The surface this binder covered on ApaG, a protein from Rhodospirillales, ran along the edge of a beta sheet and into the neighboring loops, mixing glutamates with aromatic and aliphatic side chains. The binder was a 67-residue miniprotein. Every structure and outcome here came from a model's prediction, and none from an experiment.

Target sequence: MCDPNPAWRHCDQGRGPSFYRHVCQHHTIDDPLMSDDNTYVCVTRHIRVTVQPIYLADQSRPDGHHFVWAYRVCIANEGSSTVQLLQRTWHITNALGHTQHIHGDGVVGEQPVLEPGEEFNYTSGTPLDTPSGFMHGTYHMIETSSGEAFDITIPAFSLDSPHQNTKLH

Starting binder: LNFSFPNITSVKLSDKKGKIYYAVIDKYRNELSLHDENGKELKRVKLPPDTTFQEAKRIAKELIKEL

Computed backbone of the complex, before any changes:
Amino acid sequence: MCDPNPAWRHCDQGRGPSFYRHVCQHHTIDDPLMSDDNTYVCVTRHIRVTVQPIYLADQSRPDGHHFVWAYRVCIANEGSSTVQLLQRTWHITNALGHTQHIHGDGVVGEQPVLEPGEEFNYTSGTPLDTPSGFMHGTYHMIETSSGEAFDITIPAFSLDSPHQNTKLH
Amino acid sequence: LNFSFPNITSVKLSDKKGKIYYAVIDKYRNELSLHDENGKELKRVKLPPDTTFQEAKRIAKELIKEL
Repeated sequence: MCDPNPAWRHCDQGRGPSFYRHVCQHHTIDDPLMSDDNTYVCVTRHIRVTVQPIYLADQSRPDGHHFVWAYRVCIANEGSSTVQLLQRTWHITNALGHTQHIHGDGVVGEQPVLEPGEEFNYTSGTPLDTPSGFMHGTYHMIETSSGEAFDITIPAFSLDSPHQNTKLH
Repeated sequence: LNFSFPNITSVKLSDKKGKIYYAVIDKYRNELSLHDENGKELKRVKLPPDTTFQEAKRIAKELIKEL
């Protein structure tokens, strides 16, 4: 369905969490924590899911086979109906092909209601026991006025680290 | 585990004229900050502990009406 594409326009150079969004046409924000690189996008029923994974070197222990990423998610309602996120499903695969499945209510303890034009942003994270892997998943939504349930796609994104392709470490 | 970051969320909102705002909800500091479309901070308020996202969103919309 969606093809991950990290070619977002640059907002600012940076690492770590930020509330900063990707570039709008009159953007003048000097936020060094936000980067357009390594950004993945999928649109389902006019709802845009954007994911930016970030390797957390300070929380990782490569010698102990413990690698940690944050991922920033934006869920934007570009449609004409009000929707609500009820549940998420994640599939997390390490470099050995081992897959973990996560299903649960909401995201970060919230089940956001999004009116047309609204966006919800959050950050979460995952560890792997390999220096690389990938994630993909689904948000389980309702249209609030009709009660119609529908799924939206979380784009597949890679979890990359400085340790994944080198024998020098 | 030290990879969880559930304390900061944000929402993009608009006023009746279509002007865009961002509300940042920081549950770590119990604060809501309101920003314009360029990220400039317009307002910052304290939130009661345990304010939900939907409650914070309602507060942000009231702040926008006051602009």

At the start, the binder's first strand paired with the target's sheet through backbone hydrogen bonds, S10 to target N121 and K12 to target E119. Its N-terminal loop laid F3 and F5 against nonpolar residues, while its helix faced the target stretch from E110 to F120. Each round mutated the best design so far, called the reference.

## Round 1: K27R

The K27R variant was predicted to bind about as strongly as the reference, and was not kept. Lysine and arginine both reached from this binder loop to form a salt bridge with target E110, suggesting that either positive side chain could serve.

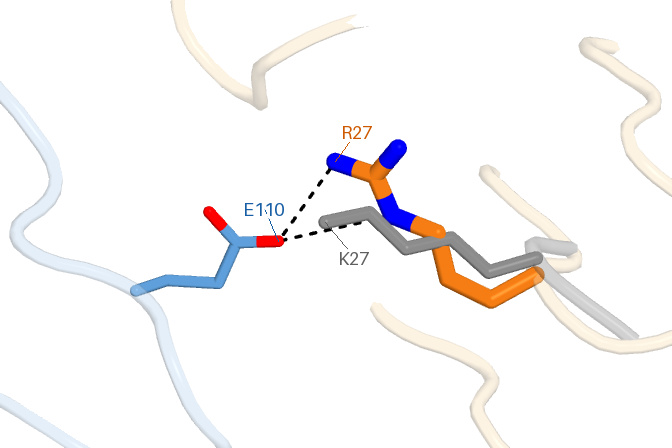
K27R beside target E110, with the old binder overlaid on the new pose, the old side chain gray, the new one orange and the target blue. Throughout, dashed lines are the polar contacts of just the one model drawn; the text goes by what most predictions agree on, which may be fewer bonds.

## Round 2: F3H/K12N/V24M

In terms of predicted binding, F3H/K12N/V24M was a step backward. In the binder's loop, F3 had rested against target V68, G125, T126 and P127, but the more polar histidine retained only V68. On the first strand, N12 hydrogen-bonded to the target backbone but lacked the charge for lysine's salt bridge with target E119. On the second, M24 lost valine's contact with target F19. Any of these losses could have contributed.

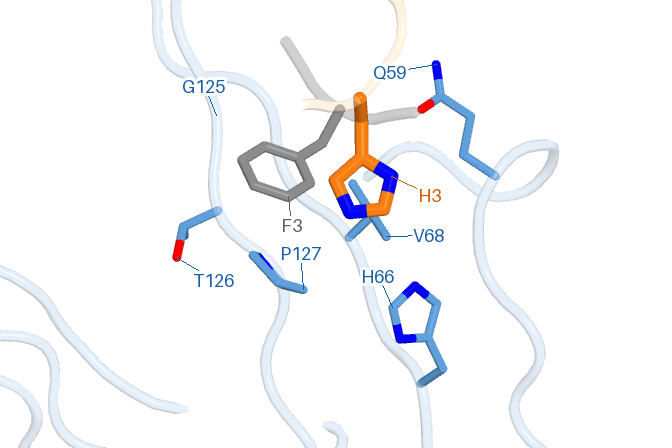
F3H among target V68, G125, T126 and P127.

## Round 3: H35Y/K57N

Relative to the reference, H35Y/K57N greatly weakened the modelled association. From the binder's helix, K57 had hydrogen-bonded to the backbone of target V113 and formed a salt bridge with target E118. The shorter, neutral asparagine only grazed them, and the binder's K12 also lost its salt bridge. Position 35, on the third strand, had no lasting target contact before or after, making K57N the likelier cause.

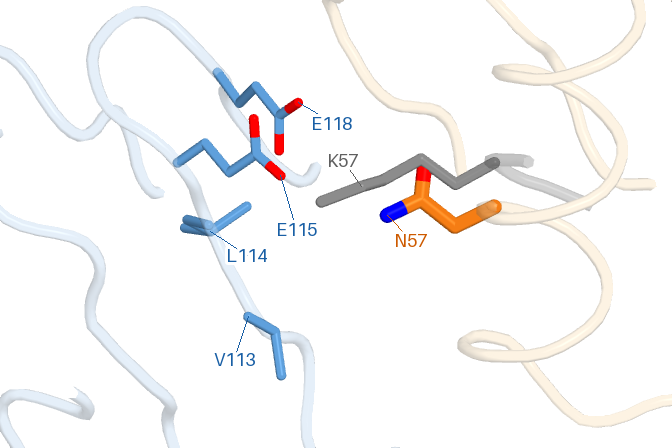
K57N near target V113, L114, E115 and E118.

## Round 4: Q54R

With Q54R installed, the design was predicted to be a roughly equivalent binder, so the reference stood. The helix glutamine had touched target V113 and hydrogen-bonded to its backbone, while arginine found no stable partner. Those contacts therefore appeared dispensable.

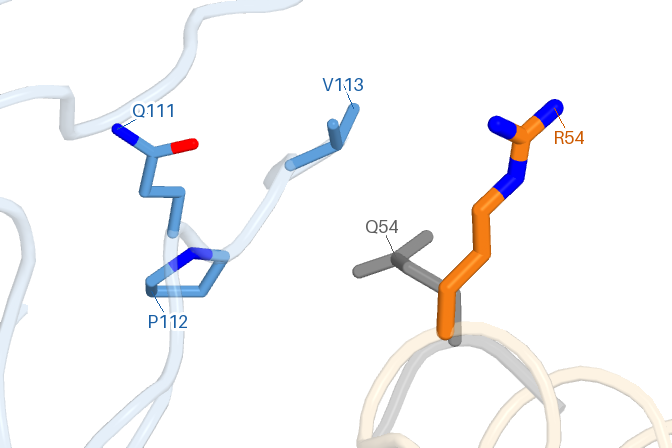
Q54R near target Q111, P112 and V113.

## Round 5: S10I/K12R/L13Y

The S10I/K12R/L13Y variant was expected to bind far less strongly than the reference. All three sites lay on the binder's first strand, where S10 and K12 had paired with target N121 and E119, and L13 had leaned on target E118. The variant could not be placed reliably on the target, so there were no trustworthy new contacts to explain the drop.

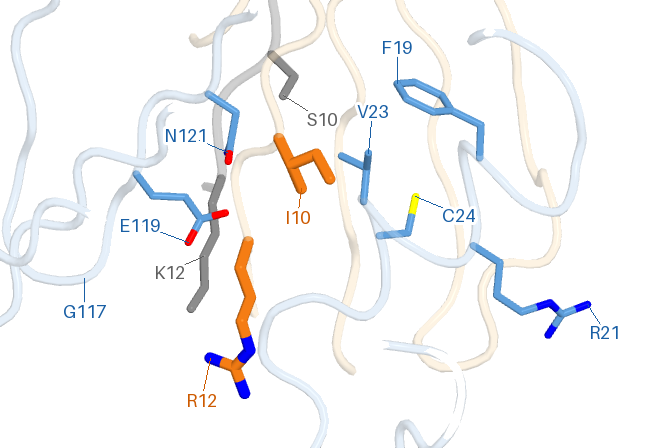
S10I and K12R with target residues including G117, E119 and N121.

## Round 6: L1Q/T9I

For computed binding, L1Q/T9I was an improvement, and it became the new reference. On the first strand, T9 had touched target F120, whereas isoleucine reached both F120 and Y122. Isoleucine keeps threonine's strand-friendly branching but is wholly nonpolar, which plausibly suited these rings. At the binder's tip, Q1 gave up leucine's contact with target P127. The contacts pointed toward T9I, though neither mutation was tried alone.

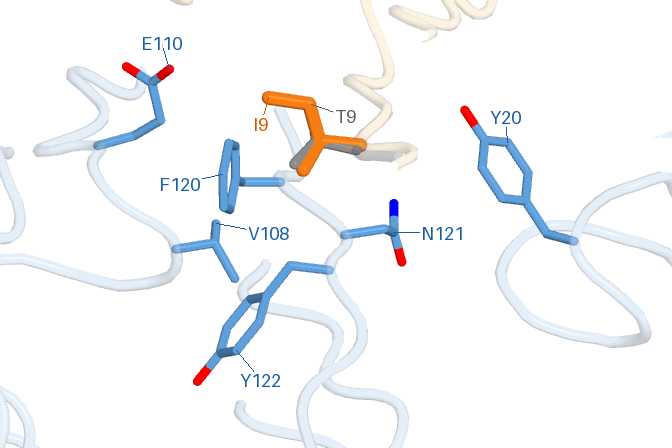
T9I with target residues including F120 and Y122.

## Round 7: S4L/N38M/K57T

S4L/N38M/K57T sharply weakened the predicted association compared with the new reference. In the binder's loops, position 4 kept its backbone hydrogen bond to target Q59, and position 38 lost only a glancing touch with target Q13 and G14. In the helix, threonine lost lysine's bonds to target V113 and E118, and binder K12 again lost its salt bridge. Suspicion fell on position 57, though it had not changed alone.

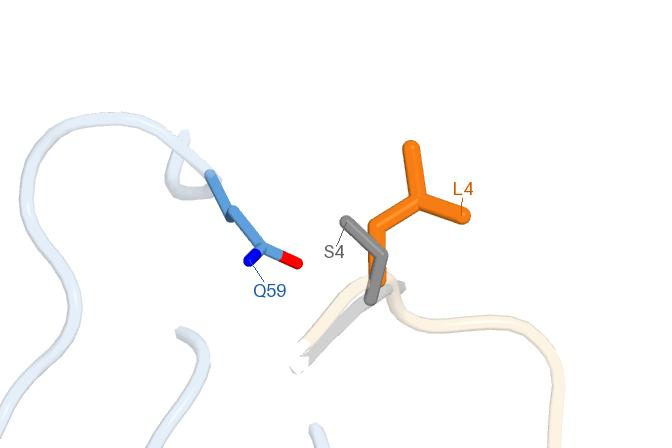
S4L beside target Q59.

## Round 8: I9S/F53H/K57R

Carrying I9S/F53H/K57R, the design was modelled as a far inferior binder. In the reference, binder I9 and F53 shared target F120, with F53 also lying against target E110 and P112. Making both more polar may have undermined that hydrophobic cluster, and arginine may not have fitted where K57 did. The variant's placement was too uncertain to check either idea.

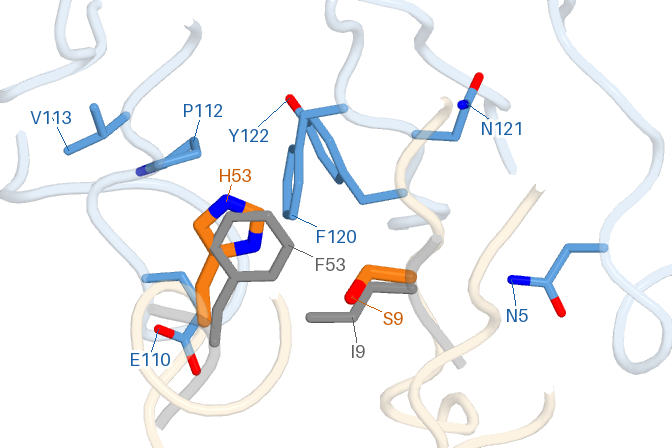
F53H and I9S with target residues including E110, P112, F120 and Y122.

## Round 9: I9N/V24L

The I9N/V24L variant was predicted to bind less strongly than the reference. Polar N9 still touched target F120 but no longer Y122, and L24 lost valine's contact with target F19. Both strand mutations thus removed packing against an aromatic ring, and their effects could not be separated.

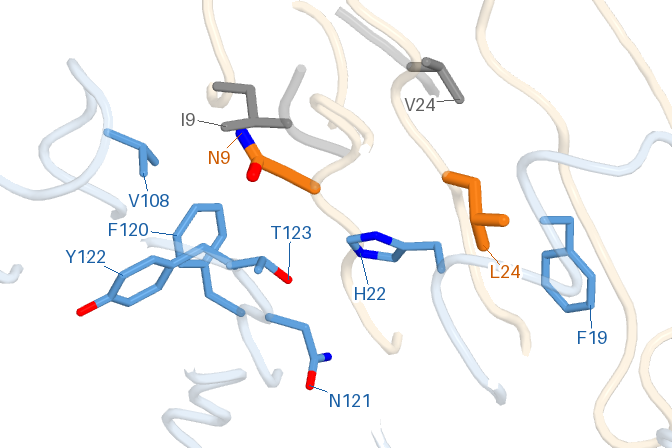
I9N and V24L with target residues including F19, F120 and Y122.

## Round 10: T52R/E55Q/R58A

In modelled binding, T52R/E55Q/R58A was a step forward, and all three mutations were carried on. In the loop before the binder's helix, T52 had only brushed target E110. The long, positive arginine formed a salt bridge with it and a hydrogen bond to the backbone of target G109. These bonds offered a likely explanation, although helix positions 55 and 58, which held no persistent target contact in either form, could have helped indirectly.

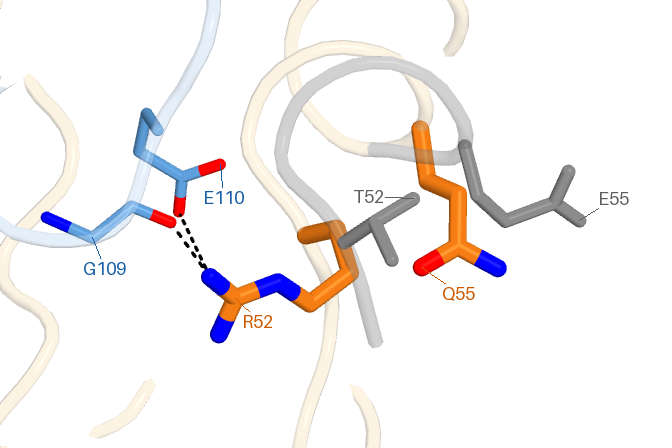
T52R and E55Q with target G109 and E110.

## Round 11: K57V

Against the updated reference, K57V greatly weakened the computed association. Short, uncharged valine lost the hydrogen bond to target V113, along with the packing and salt bridge at target E118. This single mutation isolated the importance of K57, probably a matter of reach and charge, though valine is also a poor helix former.

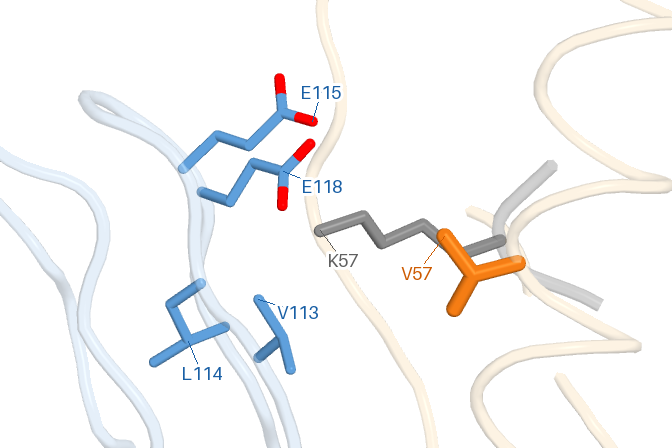
K57V near target V113, L114, E115 and E118.

## Round 12: P6E

With P6E in place, the design was predicted to be a superior binder and became the reference. The loop proline had not engaged the target steadily, but glutamate lay against target V108 and S124 and hydrogen-bonded to the latter. That foothold, perhaps helped by a freer backbone, apparently outweighed binder F3 losing touch with target P127.

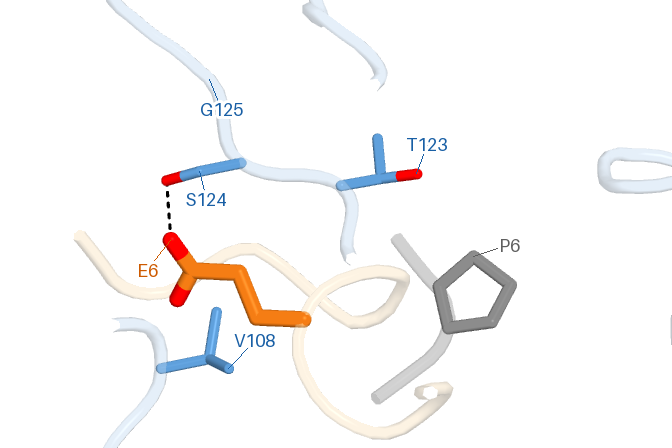
P6E near target V108, T123, S124 and G125, with the old binder overlaid on the new pose.

## Round 13: K12R

The K12R variant was expected to bind about as strongly as the reference, which stayed unchanged. Arginine preserved the strand's backbone pairing, packing and salt bridge with target E119. This suggested that the drop in round 5 owed more to S10I, L13Y or the combination than to K12R itself.

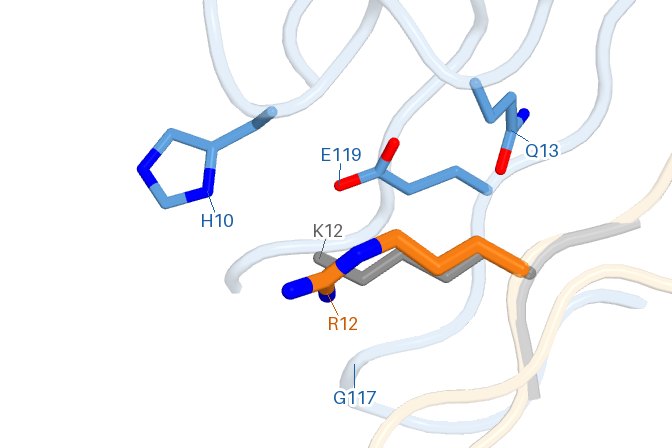
K12R with target H10, Q13, G117 and E119.

## Round 14: S10R/K27D

For predicted binding, S10R/K27D was a large step backward. On the first strand, R10 kept the backbone pairing with target N121 and added contact there. In the loop, K27 had by now both a salt bridge with target E110 and a hydrogen bond to the backbone of target V108, and aspartate made neither. Repulsion from E110 was a plausible cause, but both variants that replaced S10 fared badly, so a bulky residue there remained suspect too.

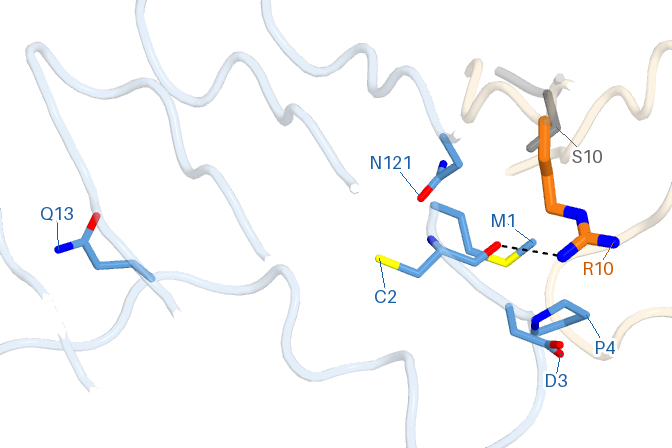
S10R with target residues including Q13 and N121.

## Round 15: I9W

Relative to the reference, I9W left the modelled association essentially unaltered and was not adopted. In this reference, I9 touched only target F120, while tryptophan reached target E110 and Y122 as well. The pose shifted, however, and binder Q54 lost its hydrogen bond to target V113. The strand position seemed to accept a larger hydrophobic group without rewarding it.

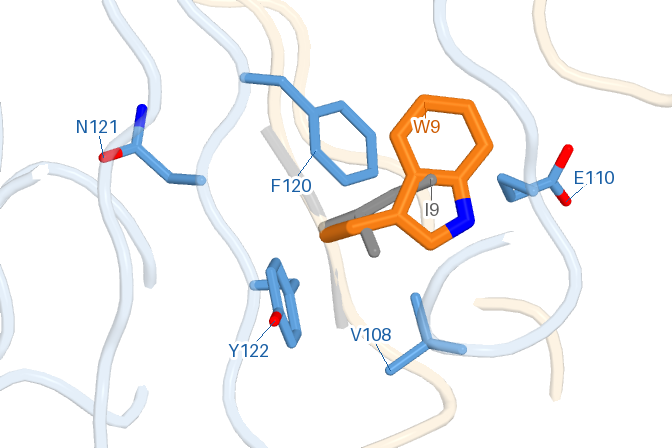
I9W with target residues including E110, F120 and Y122.

## Round 16: H35Y/P48K

With H35Y/P48K, the design was computed to be about an equivalent binder, and the reference remained. Neither the strand site at 35 nor the loop site at 48 held on to the target before or after. This strengthened the inference that K57N had caused the loss in round 3.

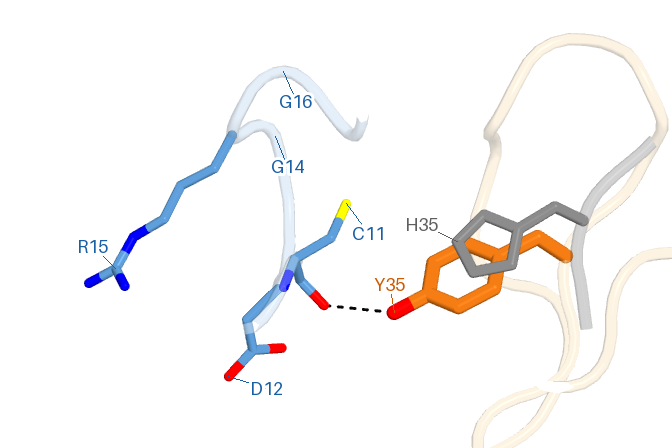
H35Y with target C11, D12, G14, R15 and G16.

## What this target wants

The best design came from round 12 and carried L1Q/P6E/T9I/T52R/E55Q/R58A. It was predicted to bind far better than the start, with a confidently modelled interface.

Final binder: QNFSFENIISVKLSDKKGKIYYAVIDKYRNELSLHDENGKELKRVKLPPDTRFQQAKAIAKELIKEL

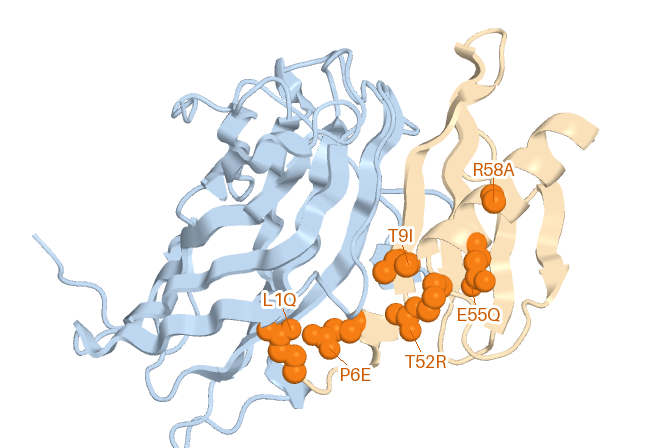
The final complex, with the target pale blue, the binder pale orange and side chains that differ from the start as orange spheres.

The predictions favor long, positive side chains facing the target's glutamates. The clearest case was binder K57, which engaged target V113 and E118. Lysine or arginine served at binder positions 12 and 27, opposite target E119 and E110, and R52 joined in at E110 as part of a favorable set. Binder K61 bridged to target E115 and E118 but was never varied.

They also favor a first strand paired with the target's sheet through positions 10 and 12, with hydrophobic packing around it. That meant isoleucine or tryptophan at binder position 9 and phenylalanine at 53, both against target F120, plus the binder's F3 near target V68 and its untested F5 near target L56 and A70. At binder position 6, a glutamate reaching target S124 was preferred to proline.

Above all, the predictions argue against a short, neutral residue at binder position 57. More tentatively, since these mutations came in groups, they disfavor an acid at 27, polar residues at 3, 9 or 53, and bulkier ones at 10, 13 or 24.